The target is the septum site-determining protein MinC from Limosilactobacillus.

Target sequence: MKLKDFLETDNFYTLTNSAKLLYLYLNAYKDKDNLVYCSKLIANMTSTTYKEFNELKDNNLIKFDEYSVPVEIVEGCN

Starting minibinder sequence: SEEEKEFDKELEIIKKKIPELVEQQKEVIAKIKDPEKREEVFEEAKNLAWKALLDATIEAKNAEELKKFAKKELDKAWEKLKKEVKEIVKEENN

Here is the predicted structure of the unmutated complex.
């Protein structure tokens, strides 16, 4: 899915601005398996916390447990 | 001088932030079993930690000197982390 098409989805559009920023950063740093290993550093870069990660999880955009486990992006965008 | 006091304050901020960045990544990196993947994540984490330190230096009046200090300290901390992760992985394989 192209980035523009994703930005226009209802799932992304209805996120809080902080969760939107977090999700875009997670997508940018995901590897080929849709995993983000440096999620806590990305949280620092985006000034986000468990709140935004859980918002994304509750919207089925990521699988998240804790910072010591890679975050998995569901489907993702480029 | 006031310049020296301000620079010392900025140095202390960097010195405190580096251990926080290192500890945050130690556990996730140590869980990676594939040595090649672990090294990739190691380098990515170092680059992201560097970005976090740059944010701390952007507001500094003596940014170039502070950046040189921060890079030197980050490089040392990352080499120490690399050794620590090696020991954790070695113990888990036993």
């Amino acid at each position: 899915m192209k980035l523009k098409d994703f930005l226009e989805t209802d799932n992304f559009y209805t996120l809080t601005n902080s969760a939107k920023l977090l999700y875009l950063y997670l997508n940018a740093y995901k590897d080929k398996d849709n995993l983000v290993y440096c999620s806590k550093l990305i949280a620092n870069m985006t000034s986000t916390t468990y709140k935004e990660f859980n918002e994304l999880k509750d919207n089925n955009l990521i699988k998240f447990d804790e910072y010591s486990v890679p975050v998995e992006i569901v489907e993702g965008c480029n | 001088s006031e310049e020296e006091k301000e620079f010392d304050k900025e140095l202390e901020i960097i010195k405190k932030k580096i251990p926080e960045l290192v500890e945050q990544q130690k556990e996730v990196i140590a869980k990676i079993k594939d040595p090649e993947k672990r090294e990739e994540v190691f380098e990515e984490a170092k680059n992201l930690a560097w970005k976090a330190l740059l944010d701390a230096t952007i507001e500094a009046k003596n940014a170039e000197e502070l950046k040189k200090f921060a890079k030197k300290e980050l490089d040392k901390a990352w080499e120490k982390l690399k050794k620590e992760v090696k020991e954790i992985v070695k113990e888990e394989n036993n």

All structures and binding effects here are computed estimates that would need experimental confirmation.

## Mutant 1: E44D

E44D, in the binder's second helix, is expected to reduce affinity. Glu44 rests against the target's Cys38, whereas aspartate meets its Tyr29 instead. The charge is unchanged, so shorter reach may be the cost. The starting design remains the parent sequence.

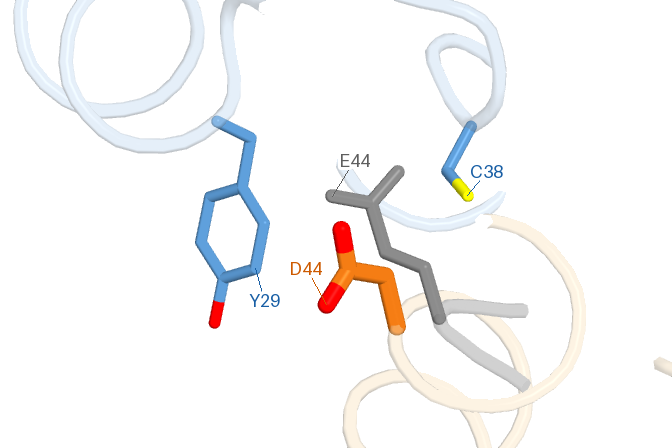
E44D beside target Tyr29 and Cys38, with the old side chain gray, the new one orange and target residues blue. The close-ups each come from a single predicted structure, whose polar contacts are dashed; some don't hold up in repeat predictions, and the text doesn't count them.

## Mutant 2: E20L and Q25V

Together, E20L and Q25V in the first helix are predicted to strengthen binding. Position 20 makes no lasting target contact with either side chain. Val25 gives up glutamine's contact with target Cys38 but keeps target Leu41, a natural hydrophobic partner. Nearby, binder Glu27 gains a salt bridge to target Lys40. Neither mutation can be credited alone, and both enter the parent sequence.

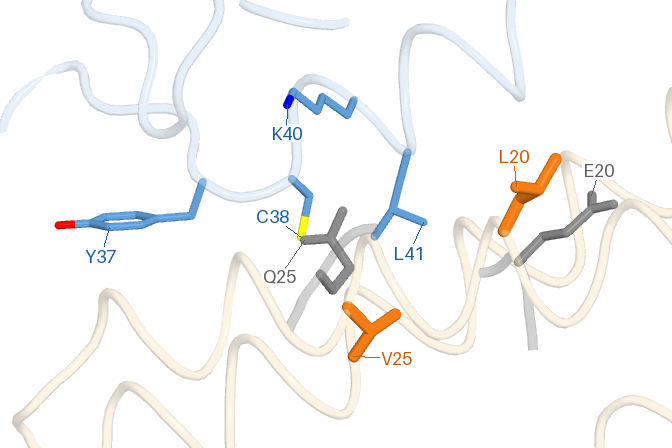
Q25V and E20L with target Tyr37, Cys38, Lys40 and Leu41.

## Mutant 3: E27N and I32V

The mutant with E27N and I32V is predicted to bind much more weakly. Neutral Asn27 loses the salt bridge to target Lys40 and the packing against target Val69. Val32, in the loop between the helices, still touches target Tyr37, which makes position 27 the likelier cause.

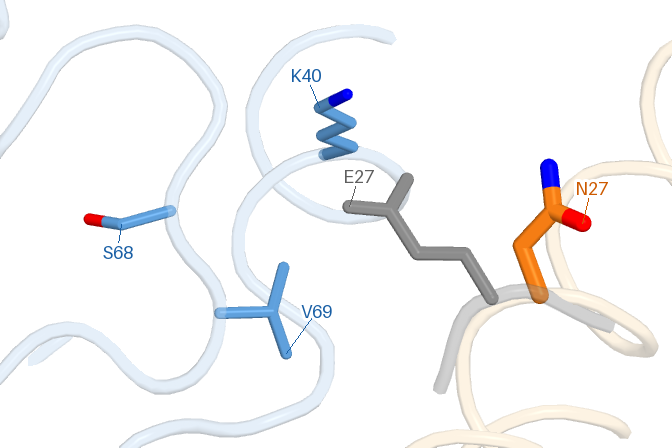
E27N with target Lys40, Ser68 and Val69.

## Mutant 4: E27D and E44M

Combining E27D with E44M gives a poorer predicted binder. Asp27 keeps the negative charge but only grazes target Ser68, apparently too short to reach Lys40. Met44 adds target Cys38 to the parent's contact with Tyr29, though its own effect cannot be separated. Both mutations are dropped.

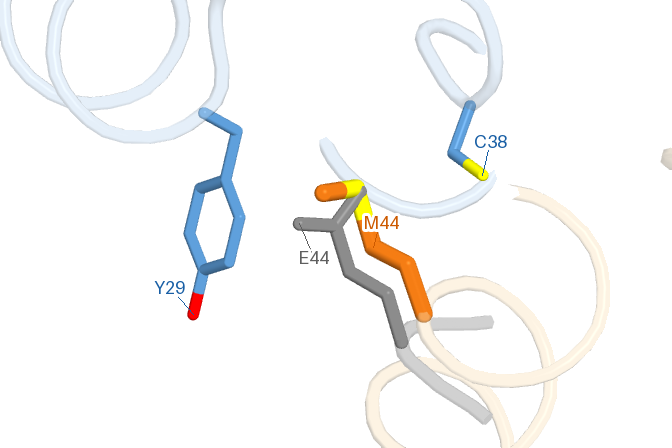
E44M with target Tyr29 and Cys38.

## Mutant 5: K31V

K31V is expected to enhance affinity. At the end of the binder's first helix, Lys31 lies against target Tyr37 and hydrogen-bonds to the backbone of target Val69. Valine sacrifices that bond but keeps the tyrosine contact. A compact hydrophobic group may suit the aromatic ring better than a flexible, charged one. K31V joins the parent sequence.

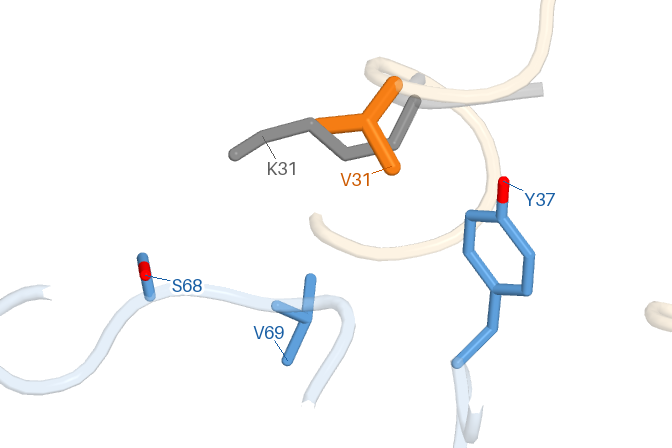
K31V with target Tyr37, Ser68 and Val69.

## Mutant 6: V41K

V41K leaves predicted affinity about the same. Val41, in the binder's second helix, only brushes target Tyr37 and Cys38. Lysine also reaches toward target Tyr29 and Asp31, but just as lightly, and forms no salt bridge. The parent sequence keeps valine.

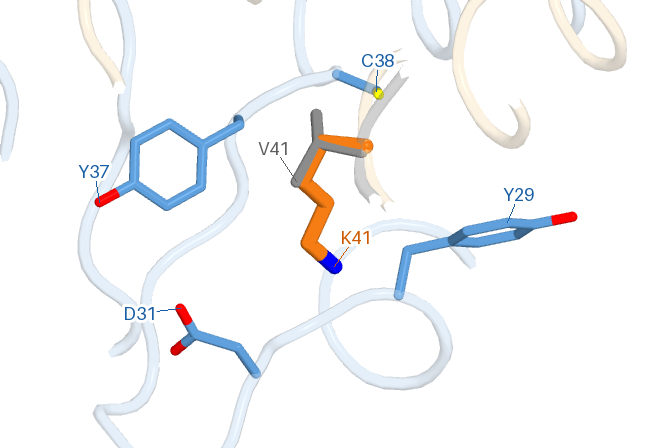
V41K with target Tyr29, Asp31, Tyr37 and Cys38.

## Mutant 7: A52D

With A52D, predicted binding hardly changes. Aspartate sits against target Asn44, as alanine does from this spot in the second helix. A short polar side chain seems tolerable beside that amide, but it brings no advantage and is not kept.

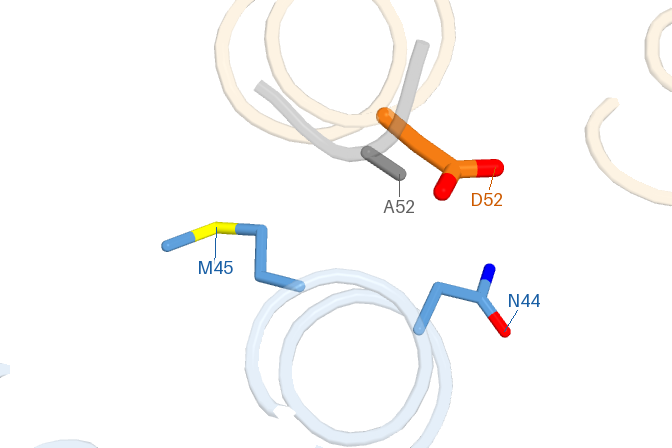
A52D with target Asn44 and Met45.

## Mutant 8: I32L and A52Q

I32L with A52Q is predicted to weaken binding greatly. Leu32 preserves the contact with target Tyr37. Gln52 extends beyond target Asn44 to Met45 and hydrogen-bonds to the backbone of Leu41. Meanwhile, binder Val25 and Glu27 lose their packing against target Leu41 and Lys40, respectively. New contacts in one place can come with losses in another.

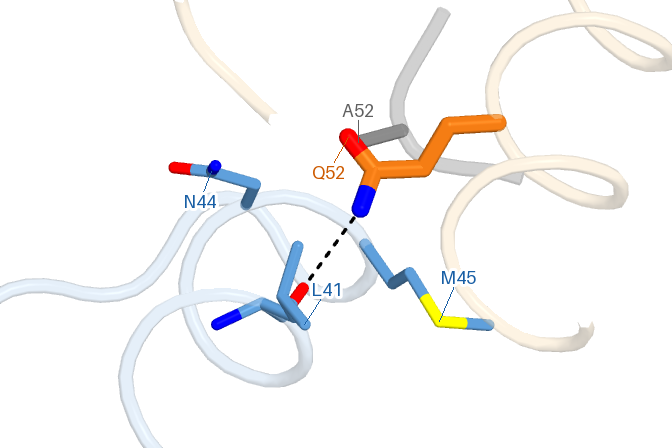
A52Q with target Leu41, Asn44 and Met45.

## Mutant 9: E44K and A49D

E44K and A49D together make a far poorer predicted binder. No reliable bound arrangement emerges, so only the parent offers clues. One mutation reverses a charge beside target Tyr29, while the other puts a charge near the hydrophobic target Leu41. Either could be responsible.

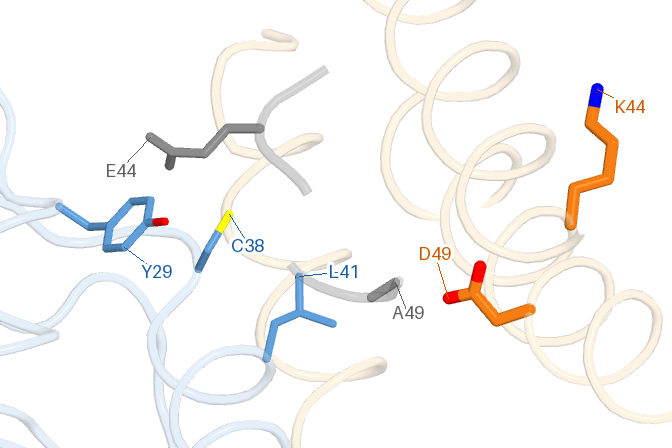
E44K and A49D drawn on the parent's structure, with target Tyr29, Cys38 and Leu41.

## Mutant 10: A52L

A52L is expected to reduce affinity sharply. Leucine keeps target Asn44 and adds Met45, but binder Leu21 loses target Leu41 and Asn44, and binder Gln24 stops packing against target Lys40. Extra bulk may displace the first helix. Size is probably not the whole story, since the similarly sized aspartate is tolerated.

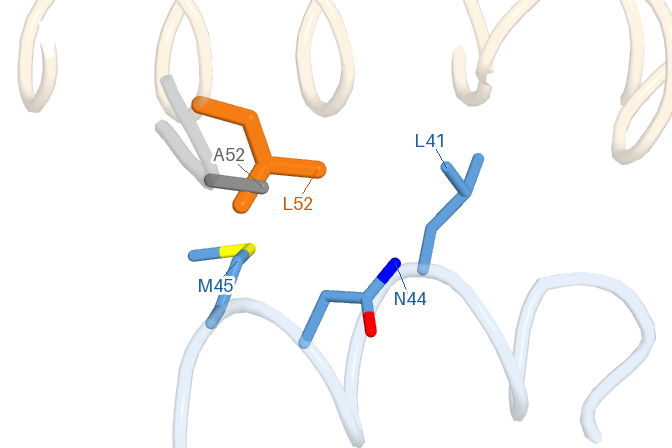
A52L with target Leu41, Asn44 and Met45.

## Mutant 11: L21A and A52N

With L21A and A52N, the design is predicted to bind far more weakly. Leu21, in the first helix, contacts target Leu41 and Asn44, whereas alanine scarcely reaches Leu41. Binder Gln24 and Val25 lose that leucine too. Asn52 adds contact with target Met45, as glutamine and leucine do. Lost hydrophobic packing and crowding at position 52 are both plausible causes.

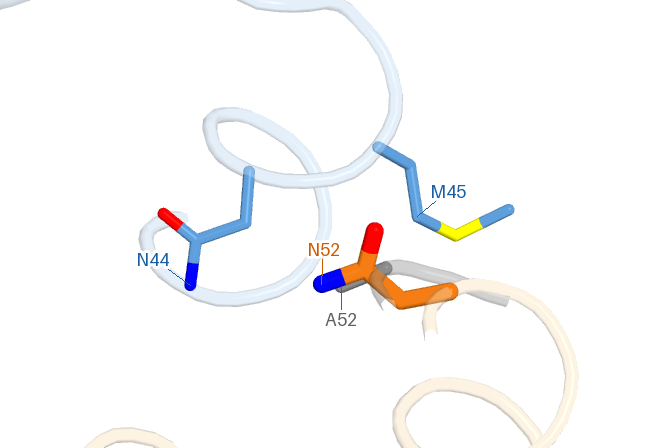
A52N with target Asn44 and Met45.

## Mutant 12: I32F and K51Y

The pair I32F and K51Y is expected to reduce affinity substantially. Both aromatic residues keep their predecessors' target partners: Tyr37 for Phe32, and Met45 for Tyr51 in the second helix. However, binder Lys37 loses its salt bridge to target Asp31 and its contact with target Tyr37. The rings may be too bulky, though their effects cannot be separated.

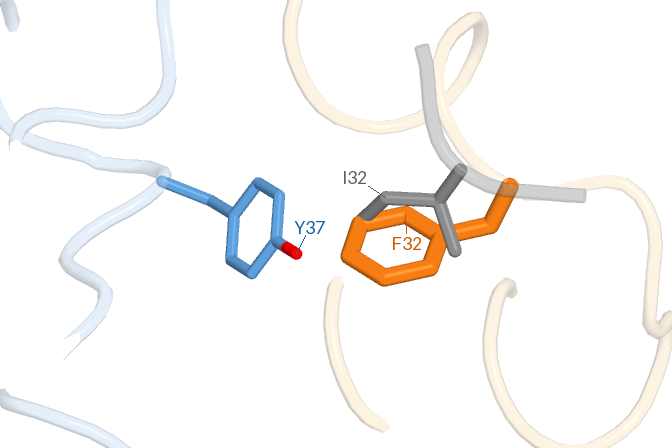
I32F with target Tyr37.

## Mutant 13: L48E

L48E is predicted to weaken binding severely. Leu48 projects from the binder's second helix into a largely hydrophobic patch formed by target Tyr29, Cys38, Ile42 and Met45. The mutant cannot be placed on the target with confidence, probably because burying a carboxylate there costs hydration without supplying an opposite charge.

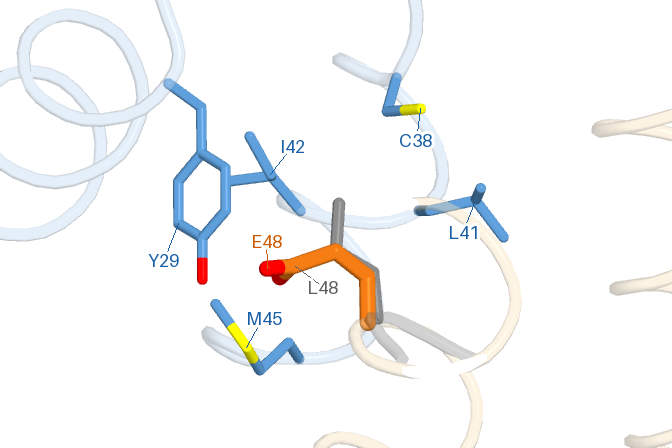
L48E drawn on the parent's structure, with target Tyr29, Cys38, Leu41, Ile42 and Met45.

## Mutant 14: E27N

On its own, E27N yields a much poorer predicted binder. Asparagine lacks the charge and length with which Glu27 engages target Lys40 and Val69, and the model finds no dependable complex. This mutation is enough to account for mutant 3, without I32V.

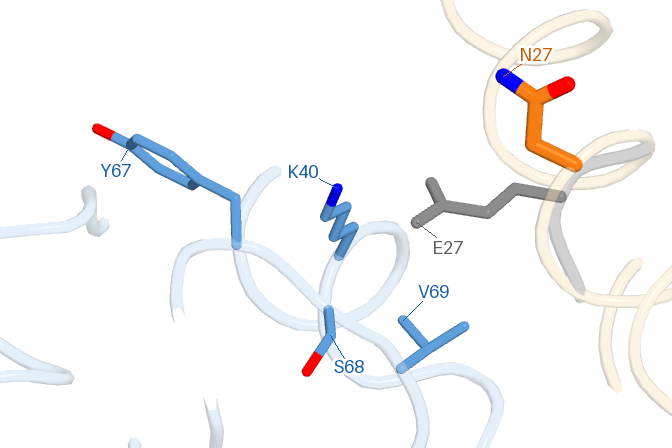
E27N drawn on the parent's structure, with target Lys40, Tyr67, Ser68 and Val69.

## Mutant 15: V41S

The V41S mutant is predicted to bind much more weakly. Its placement is uncertain, and the light contacts of binder Val41 with target Tyr37 and Cys38 do not explain so large a loss. Since lysine is tolerated, the position may need the nonpolar carbon that valine and lysine both offer.

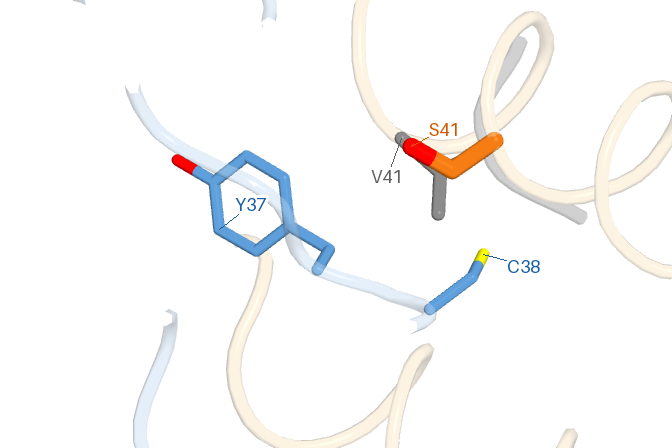
V41S with target Tyr37 and Cys38.

## Mutant 16: E27K

E27K is expected to reduce affinity greatly. It replaces the acidic partner of target Lys40 with a second positive charge, and no convincing complex results. Taken with asparagine and, less cleanly, aspartate, this suggests that binder position 27 needs both negative charge and reach.

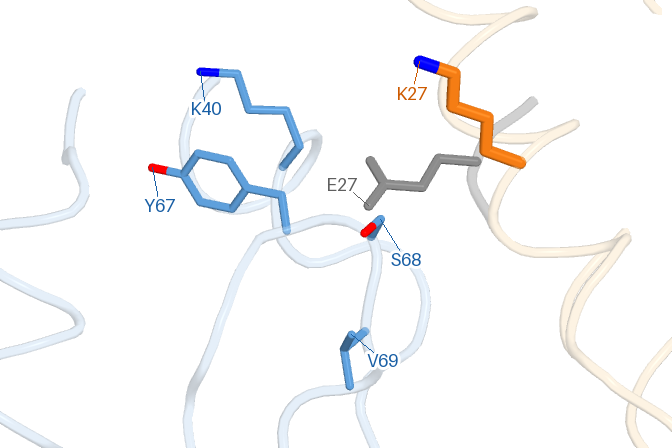
E27K drawn on the parent's structure, with target Lys40, Tyr67, Ser68 and Val69.

## Mutant 17: A49P

A49P is predicted to weaken binding drastically. Ala49 makes only glancing contact with target Leu41, yet the mutant has no well-defined bound position. Proline cannot donate a backbone hydrogen bond, so it probably distorts the second helix right beside binder Leu48.

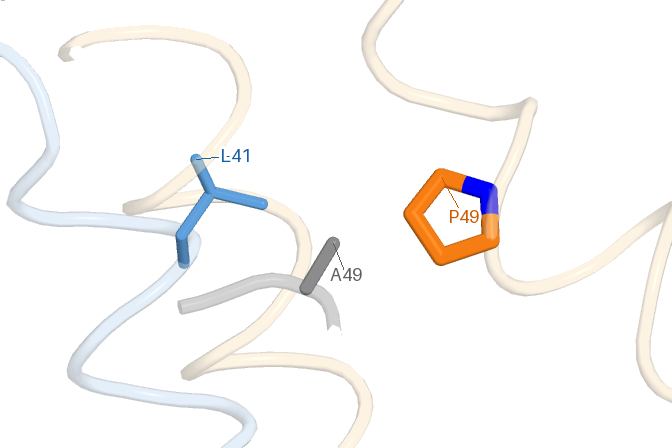
A49P drawn on the parent's structure, with target Leu41.

## Mutant 18: L21I

The L21I mutant is predicted to bind more tightly. Isoleucine keeps target Leu41 but lets go of target Asn44, which now hydrogen-bonds to binder Lys17. Binder Gln24 also gains a hydrogen bond to the backbone of target Lys40. Moving the side chain's branch point may let these polar neighbors settle into place. The mutation is kept.

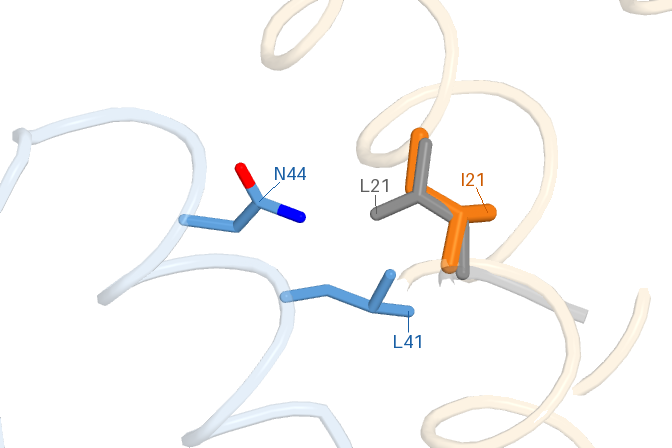
L21I with target Leu41 and Asn44.

## The final design

Mutant 18 is the best design overall. It carries E20L, L21I, Q25V and K31V, has a confidently modeled interface, and is predicted to bind much more tightly than the starting design.

Final sequence: SEEEKEFDKELEIIKKKIPLIVEQVKEVIAVIKDPEKREEVFEEAKNLAWKALLDATIEAKNAEELKKFAKKELDKAWEKLKKEVKEIVKEENN

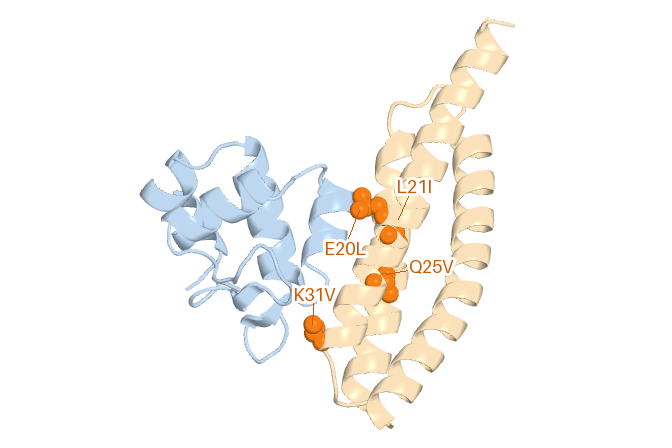
The final complex, with the target pale blue, the binder pale orange and side chains that differ from the start as orange spheres.

The predictions favor hydrophobic binder residues at three sites: Leu48 in the target's Tyr29, Cys38, Ile42 and Met45 patch, Ile21 and Val25 against its Leu41, and Val28, Val31 and Ile32 around its Tyr37. Polar contacts frame this packing. Binder Glu27 pairs with target Lys40, and binder Lys37 with target Asp31. Binder Lys17 and Gln24 hydrogen-bond to target Asn44, and binder Asp55 to target Ser47.

On the binder, the predictions argue against losing the charge or length of Glu27, and against aspartate at 44, glutamate at 48, serine at 41 and proline at 49. Position 52 is safest as alanine or aspartate, since every mutant that pushes a larger side chain from there onto target Met45 is a much poorer predicted binder.